# Fitting an antibody to a charged, strand-rich surface

The site on this gamma-butyrobetaine hydroxylase-like N-terminal domain-containing protein, from Planctomycetota, mixes arginines, acidic side chains and small hydrophobic patches along a set of strands. A binder must cover the nonpolar patches while finding partners for the charges and backbone groups it takes out of water.

Target sequence: MSDCRPLAIRRCRDGGIEIDWSDGTQSVYSPQFLRDACPCATCREKRTVPTETNPLQVLQPSDVVEMAVSAMEPVGQYAYKIFFSDGHDSGIYTLEYLHELG

Starting antibody Fv: VH: EVQLVESGGGLVKPGGSLKLSCAASGFTVSKRRMSWVRQSPEKRLEWVAEVQAKTDKTYYPDTLTGRFTISRDNAKNTLYLEMTSLRSEDTAMYYCASFFLLQDYWGQGTLVTVSA VL: DIVMTQSPSSLAVSVGEKVTMSCRSSQSLLWLGENKNNLAWFQQKPGQSPKMLIYWASKRLSGVPDRFTGSGSGTDFTLTISSVQAEDLAVYYCKQDDVDITFGGGTKLEIK

The two are predicted to dock like this:
């Protein structure tokens, strides 16, 4: 069936992105949200490993780093590779995945 | 059909305060990026406030930070602009606007005049 | 802080003439590795709110006459009216929507 297509993609001042979709919806993604949802194999493994619930876990320096989307590159006509300010660039976000997240 | 109707403009003395309203119909204010744009007597257009779609994050030009506050009431489907410490250079037509893809929506504007 | 600079500030032409106006951004508006520029052109007729004519630098909105043509990429953009009509009397603005929103200073088109 026909897929939703992004008709506009904008950068947000917080370092995230905003997408206007062909189905008339608008999605907003904070940079940390996108980073946490990265679909690459390594990031998917981290999400599927049970997280020990420890409220005393000490914040890492990366927890206070200003996360931002630094670039996006099209991958064919169905996905984008998204680059983050922490140097992570392994995630290929399909248009379907981005629409689901939004 | 989409409509944006601004109200609350008027004459105010320097140092005063004013709260503008923008009643929206035909779409849900909380789901769209909403902006206030003003037009000076010299016809310059200046974005003055934005609330992000689906979030409570707000943004302002650096020159206006601290004097203007954008907010919305989702139950009333209404956008607001609270202006304080008004100056003569804030005299302008204030438009409520939503910019979405193949369409832009503007209200008719509400005039704010700051004069002694 | 993307500064948009328009020229000329005003011009006057006769019905049927071709006009060209320019808009320059301080930074490239082409950021996705595609030919999509986050630049729009607006028309504001006297006593009216602005109305979008062109998006993505060159795409006309539905209902916009063919005489309006947007072109350019990166930092330099042009709006051309191939044969001006009396109803085209307006101020024309460019707007970038890549980061925040900024408008050009406008080009006032008058009909002789």

The structures here are computer models, and every binding effect is predicted from them rather than measured. HC and LC mark the antibody's heavy and light chains, each numbered sequentially; residues without a chain label belong to the target. Each design mutates the incumbent, the best design so far, and is compared with it.

## HC R33L + LC W56R

Predicted affinity is lower, so the starting design remains the incumbent. HC R33, in CDR-H1, forms a salt bridge with target E18, despite lying near positively charged R10. Leucine keeps only the backbone hydrogen bond to Q26. In CDR-L2, LC R56 replaces tryptophan's packing on L7 with a hydrogen bond to its backbone. Either loss could be responsible.

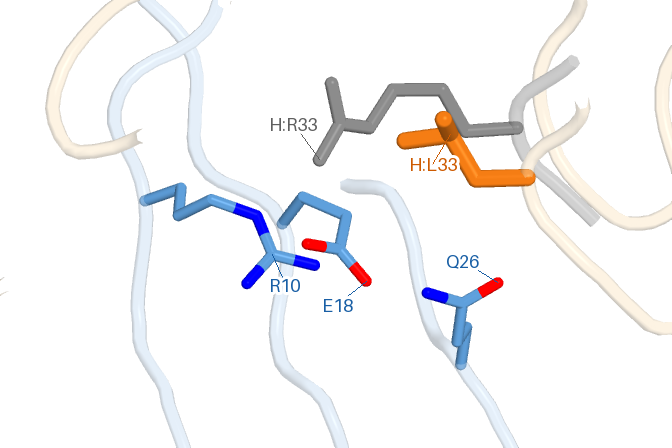
HC R33L with target R10, E18 and Q26, the old side chain in gray, the new in orange and the target in blue. Throughout, dashed lines are the polar contacts of just the one model drawn; a bond that most other predictions lack is treated as absent in the text.

## HC Y59Q + LC E34K

This design is predicted to bind more tightly and becomes the incumbent. HC Q59, in CDR-H2, lies against target R13, as tyrosine did. LC K34, in CDR-L1, stays against P74 but gives up glutamate's hydrogen bond to Y80. CDR-H3 meanwhile gains contacts with L7, A8 and Q26, so the benefit may be indirect.

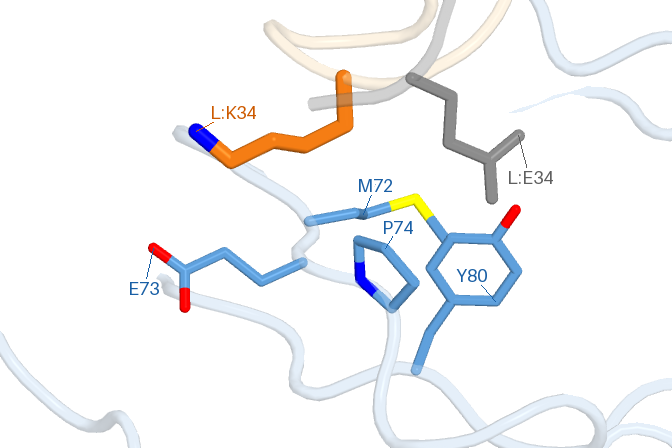
LC E34K with target M72, E73, P74 and Y80.

## HC R32S + LC D100M

The pair lowers predicted affinity and is dropped. HC position 32 only grazes target Q26 with either side chain. In CDR-L3, LC M100 still touches R13 but cannot form aspartate's salt bridge. That is a plausible cost, although backbone hydrogen bonds from HC R33 and HC F99 to Q26 also disappear.

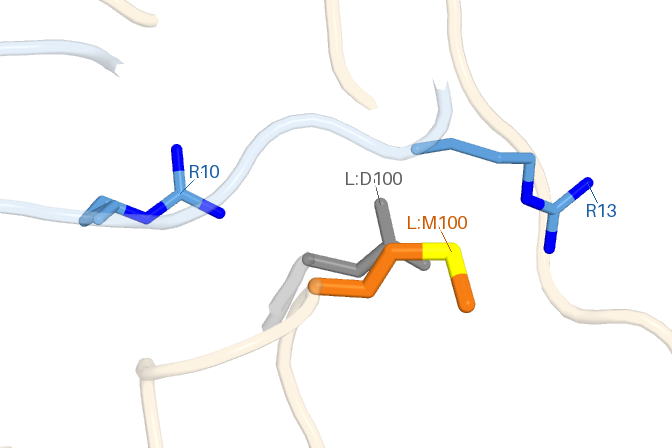
LC D100M with target R10 and R13.

## LC W31M

Predicted affinity is higher, and this design takes over as incumbent. In the preceding model, LC W31 rests on target P6, A8 and I9; methionine keeps the latter two. Its CDR-L1 neighbors gain: LC L32 reaches I9, LC G33 hydrogen-bonds to Y80, and LC K34 bonds to the P6 backbone. A slimmer, flexible side chain probably lets the loop settle.

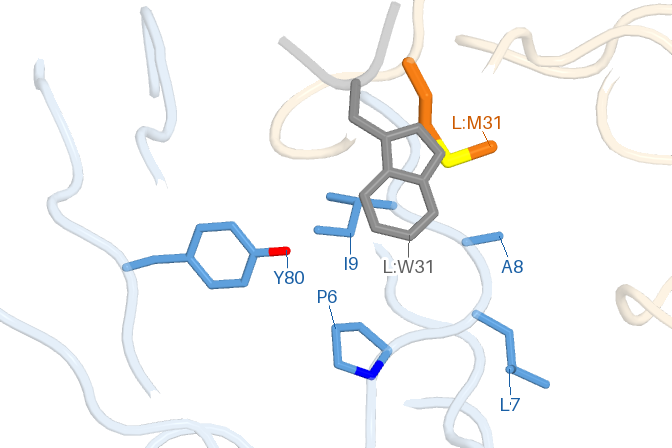
LC W31M with target P6, L7, A8, I9 and Y80.

## HC R33Y + HC Q59Y + HC F100Y

This combination is predicted to bind much more weakly and is discarded. HC Y33 touches target Q26 but loses the E18 salt bridge, and HC Y59 has no steady partner. In CDR-H3, HC F100 spanned L7, D20, G24 and Q26, whereas tyrosine retains only G24. With so much lost together, no single mutation can be blamed.

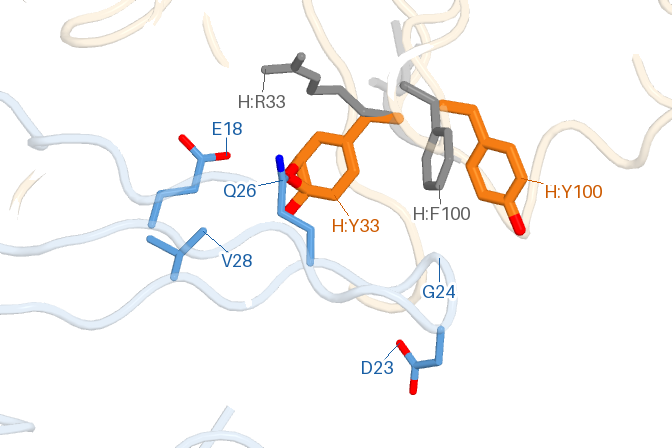
HC F100Y and HC R33Y with target E18, D23, G24, Q26 and V28, the old binder overlaid on the new pose.

## HC F100H

Predicted affinity is essentially unchanged, and the incumbent stays. Histidine loses target L7 but still covers D20, G24 and Q26, adding hydrogen bonds to the backbone of W21, G24 and T25. The polar ring appears to trade hydrophobic contact for hydrogen bonding about evenly.

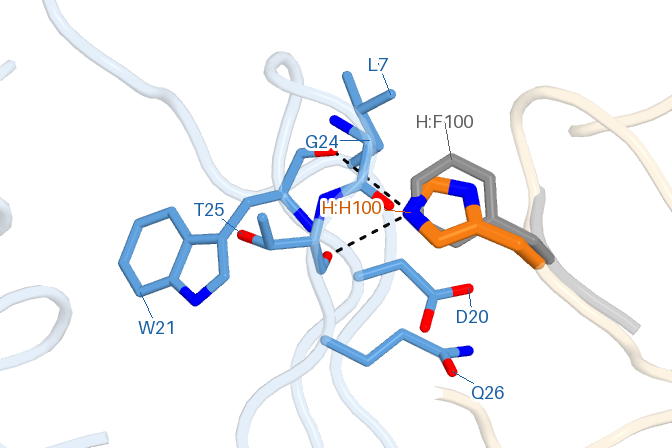
HC F100H with target L7, D20, W21, G24, T25 and Q26.

## HC Q59L + LC K34R

These mutations leave predicted affinity about level and are not kept. HC L59 rests on target R13 as glutamine did. LC R34 preserves the hydrogen bond to the P6 backbone but leaves L7. The salt bridge from HC R33 to E18 also vanishes, while LC N38 gains a bond to the I9 backbone, so losses and gains may cancel.

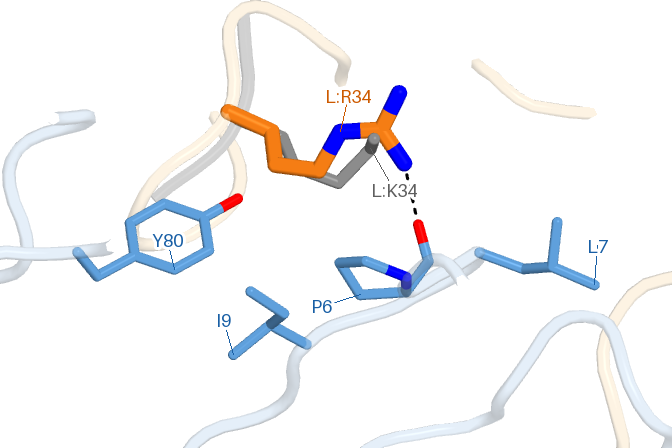
LC K34R with target P6, L7, I9 and Y80.

## HC Q52W + HC A53S + LC D97W

The design is predicted to bind more weakly, leaving the incumbent in place. HC W52 extends from target V28 to C12, HC S53 remains peripheral, and LC W97 lies against R10. Elsewhere, HC R33 loses R10 and HC F100 loses L7. The bulky rings may displace their neighbors, and removing an acid beside R10 may also hurt.

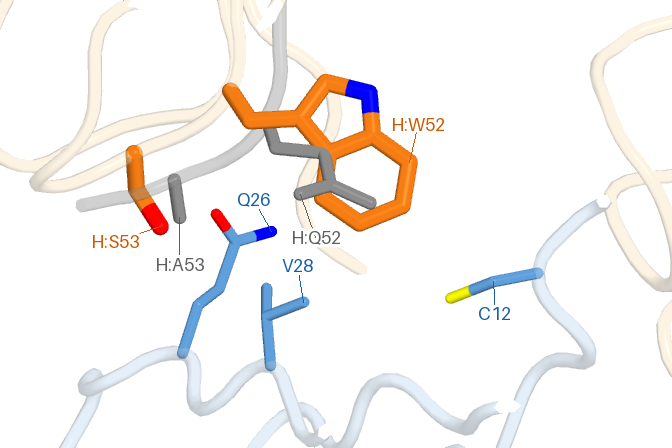
HC Q52W and HC A53S with target C12, Q26 and V28.

## HC R33V

Alone, this mutation gives lower predicted affinity and is set aside. Valine touches target E18 and keeps the backbone bond to Q26, but offers the carboxylate no polar partner. HC K54 also loses its bond to Q26. Arginine's pairing with E18 seems worth the nearby repulsion from R10.

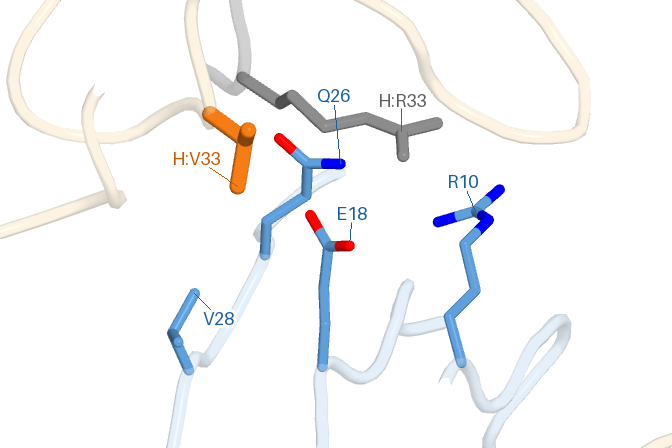
HC R33V with target R10, E18, Q26 and V28.

## LC G33L

Predicted affinity falls, so glycine stays. Leucine gains packing on target I9, but the backbone hydrogen bond to Y80 goes, as do the contacts of LC K34 with P6 and L7. Glycine may allow a loop shape that leucine disfavors.

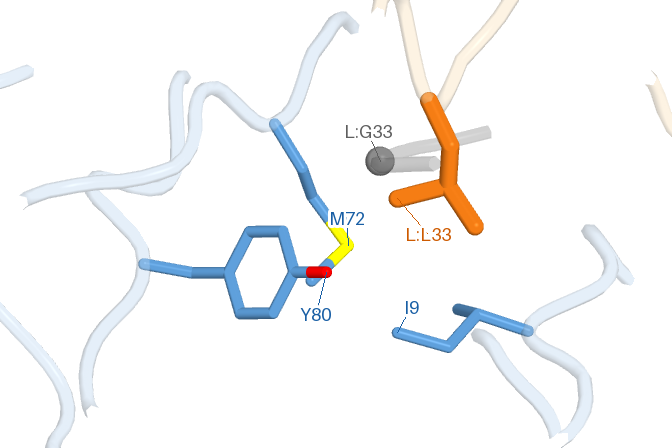
LC G33L with target I9, M72 and Y80.

## LC K34E

Restoring glutamate makes little difference to predicted affinity, and the incumbent keeps lysine. The side chain leaves target P6 and L7 to bond with Y80, while LC G33 loses its own bond there. Either charge seems acceptable, which cautions against crediting LC E34K alone for the earlier gain.

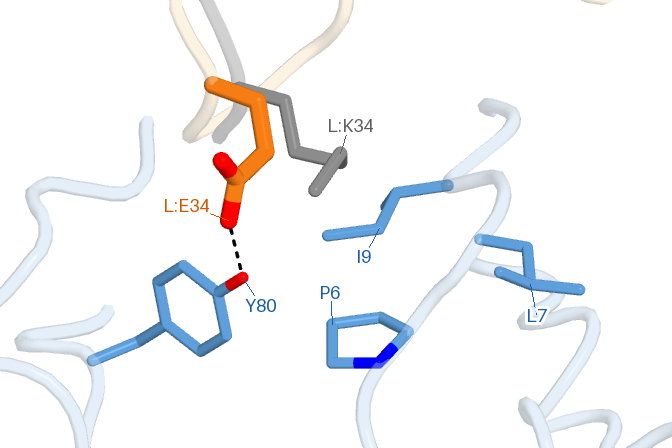
LC K34E with target P6, L7, I9 and Y80.

## HC R33N + HC L101I + LC L32Y

This design is predicted to bind about as tightly as the incumbent, which stays. HC N33 replaces the salt bridge to target E18 with a hydrogen bond. HC I101 keeps L7 and A8 and adds packing on D20. LC Y32 leaves I9 but bonds to the S70 backbone. A neutral donor may suffice beside E18, though the other mutations could mask a cost.

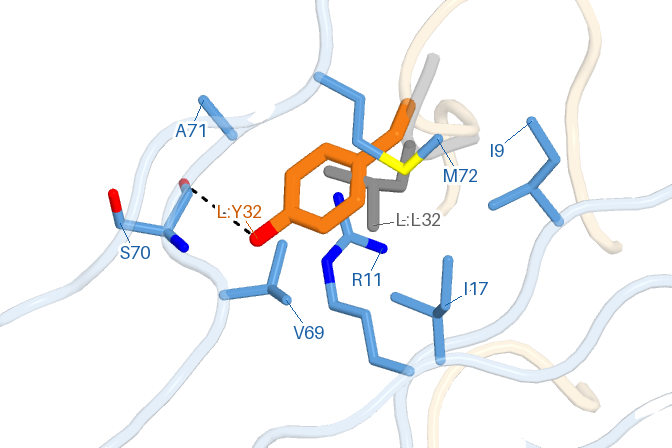
LC L32Y with target I9, R11, I17, V69, S70, A71 and M72.

## HC L101A + HC L102T + LC D98E

Predicted affinity rises, making this the new incumbent. In CDR-H3, HC A101 keeps target L7, A8 and the backbone bond to D20, now also packing on D20, while HC T102 largely withdraws from L7. LC E98 preserves the salt bridge to R11, and their backbones hydrogen-bond. LC N38 gains a bond to the I9 backbone. A closer overall fit is plausible, but the contributions cannot be separated.

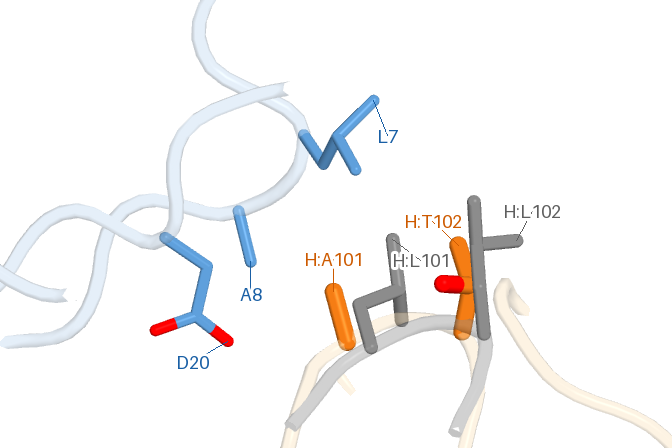
HC L101A and HC L102T with target L7, A8 and D20.

## HC A101I

There is no appreciable change in predicted affinity, so alanine stays. Isoleucine makes the same contacts with target L7, A8 and D20, although LC N38 loses its bond to I9 and LC E98 its salt bridge to R11. Small size at HC position 101 therefore seems unlikely to explain the preceding gain by itself.

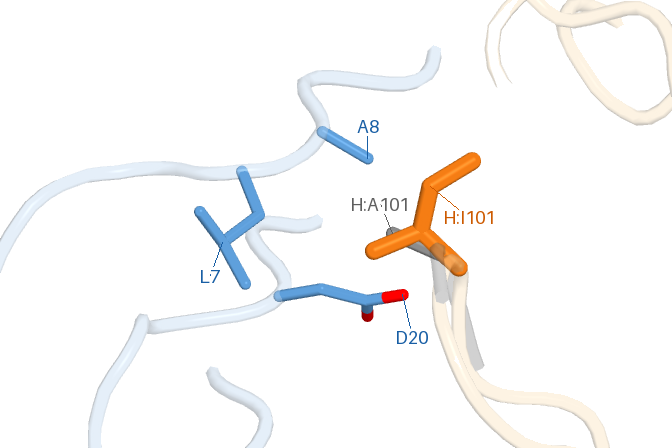
HC A101I with target L7, A8 and D20.

## HC R33Y + HC A53G + HC F100V

The mutant is predicted to bind more weakly and is not adopted. HC Y33 hydrogen-bonds to target E18 this time, but HC G53 loses Q26, and HC V100 only brushes D20 and Q26. Valine probably cannot cover the surface that a ring did, though the other mutations may contribute.

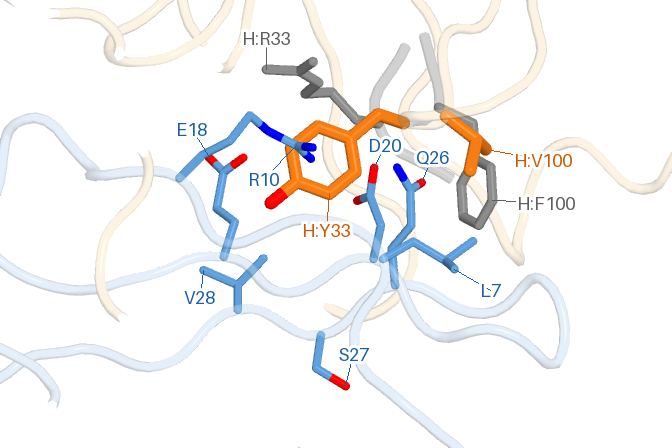
HC R33Y and HC F100V with target L7, R10, E18, D20, Q26, S27 and V28.

## The final design and what the target favors

The best design carries HC Y59Q + HC L101A + HC L102T + LC W31M + LC E34K + LC D98E. Its predicted affinity is much higher than the starting antibody's, and its interface is modelled with confidence.

Final sequence: VH: EVQLVESGGGLVKPGGSLKLSCAASGFTVSKRRMSWVRQSPEKRLEWVAEVQAKTDKTQYPDTLTGRFTISRDNAKNTLYLEMTSLRSEDTAMYYCASFFATQDYWGQGTLVTVSA VL: DIVMTQSPSSLAVSVGEKVTMSCRSSQSLLMLGKNKNNLAWFQQKPGQSPKMLIYWASKRLSGVPDRFTGSGSGTDFTLTISSVQAEDLAVYYCKQDEVDITFGGGTKLEIK

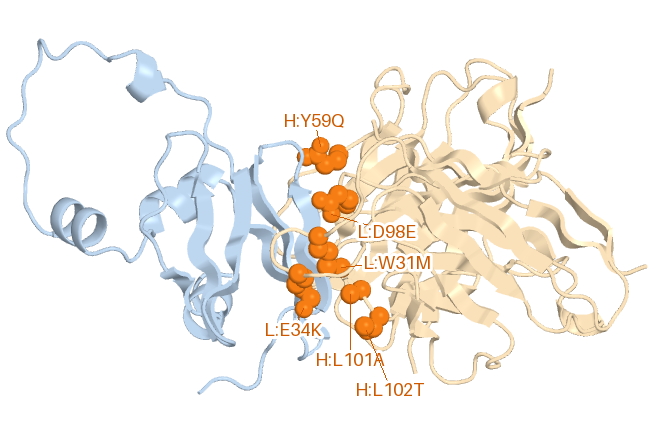
The final complex, with the target pale blue, the binder pale orange and side chains that differ from the start as orange spheres.

The predictions favor complementary charges across the site: acids at LC 98 and LC 100 for target R11 and R13, HC K57 for D14, and arginine, or possibly asparagine, at HC 33 for E18. Target L7, A8 and I9 suit modest hydrophobic side chains, with methionine preferred over tryptophan at LC 31 and either alanine or isoleucine at HC 101. Glycine at LC 33 supports the backbone bond to Y80, and phenylalanine or histidine at HC 100 covers D20, G24 and Q26. LC 34 tolerates either charge.

The models argue against an aliphatic side chain at HC 33 and leucine at LC 33. Less certainly, since these came in combinations, they disfavor removing the acid at LC 100, placing tryptophans at HC 52 and LC 97, and putting tyrosine or valine at HC 100.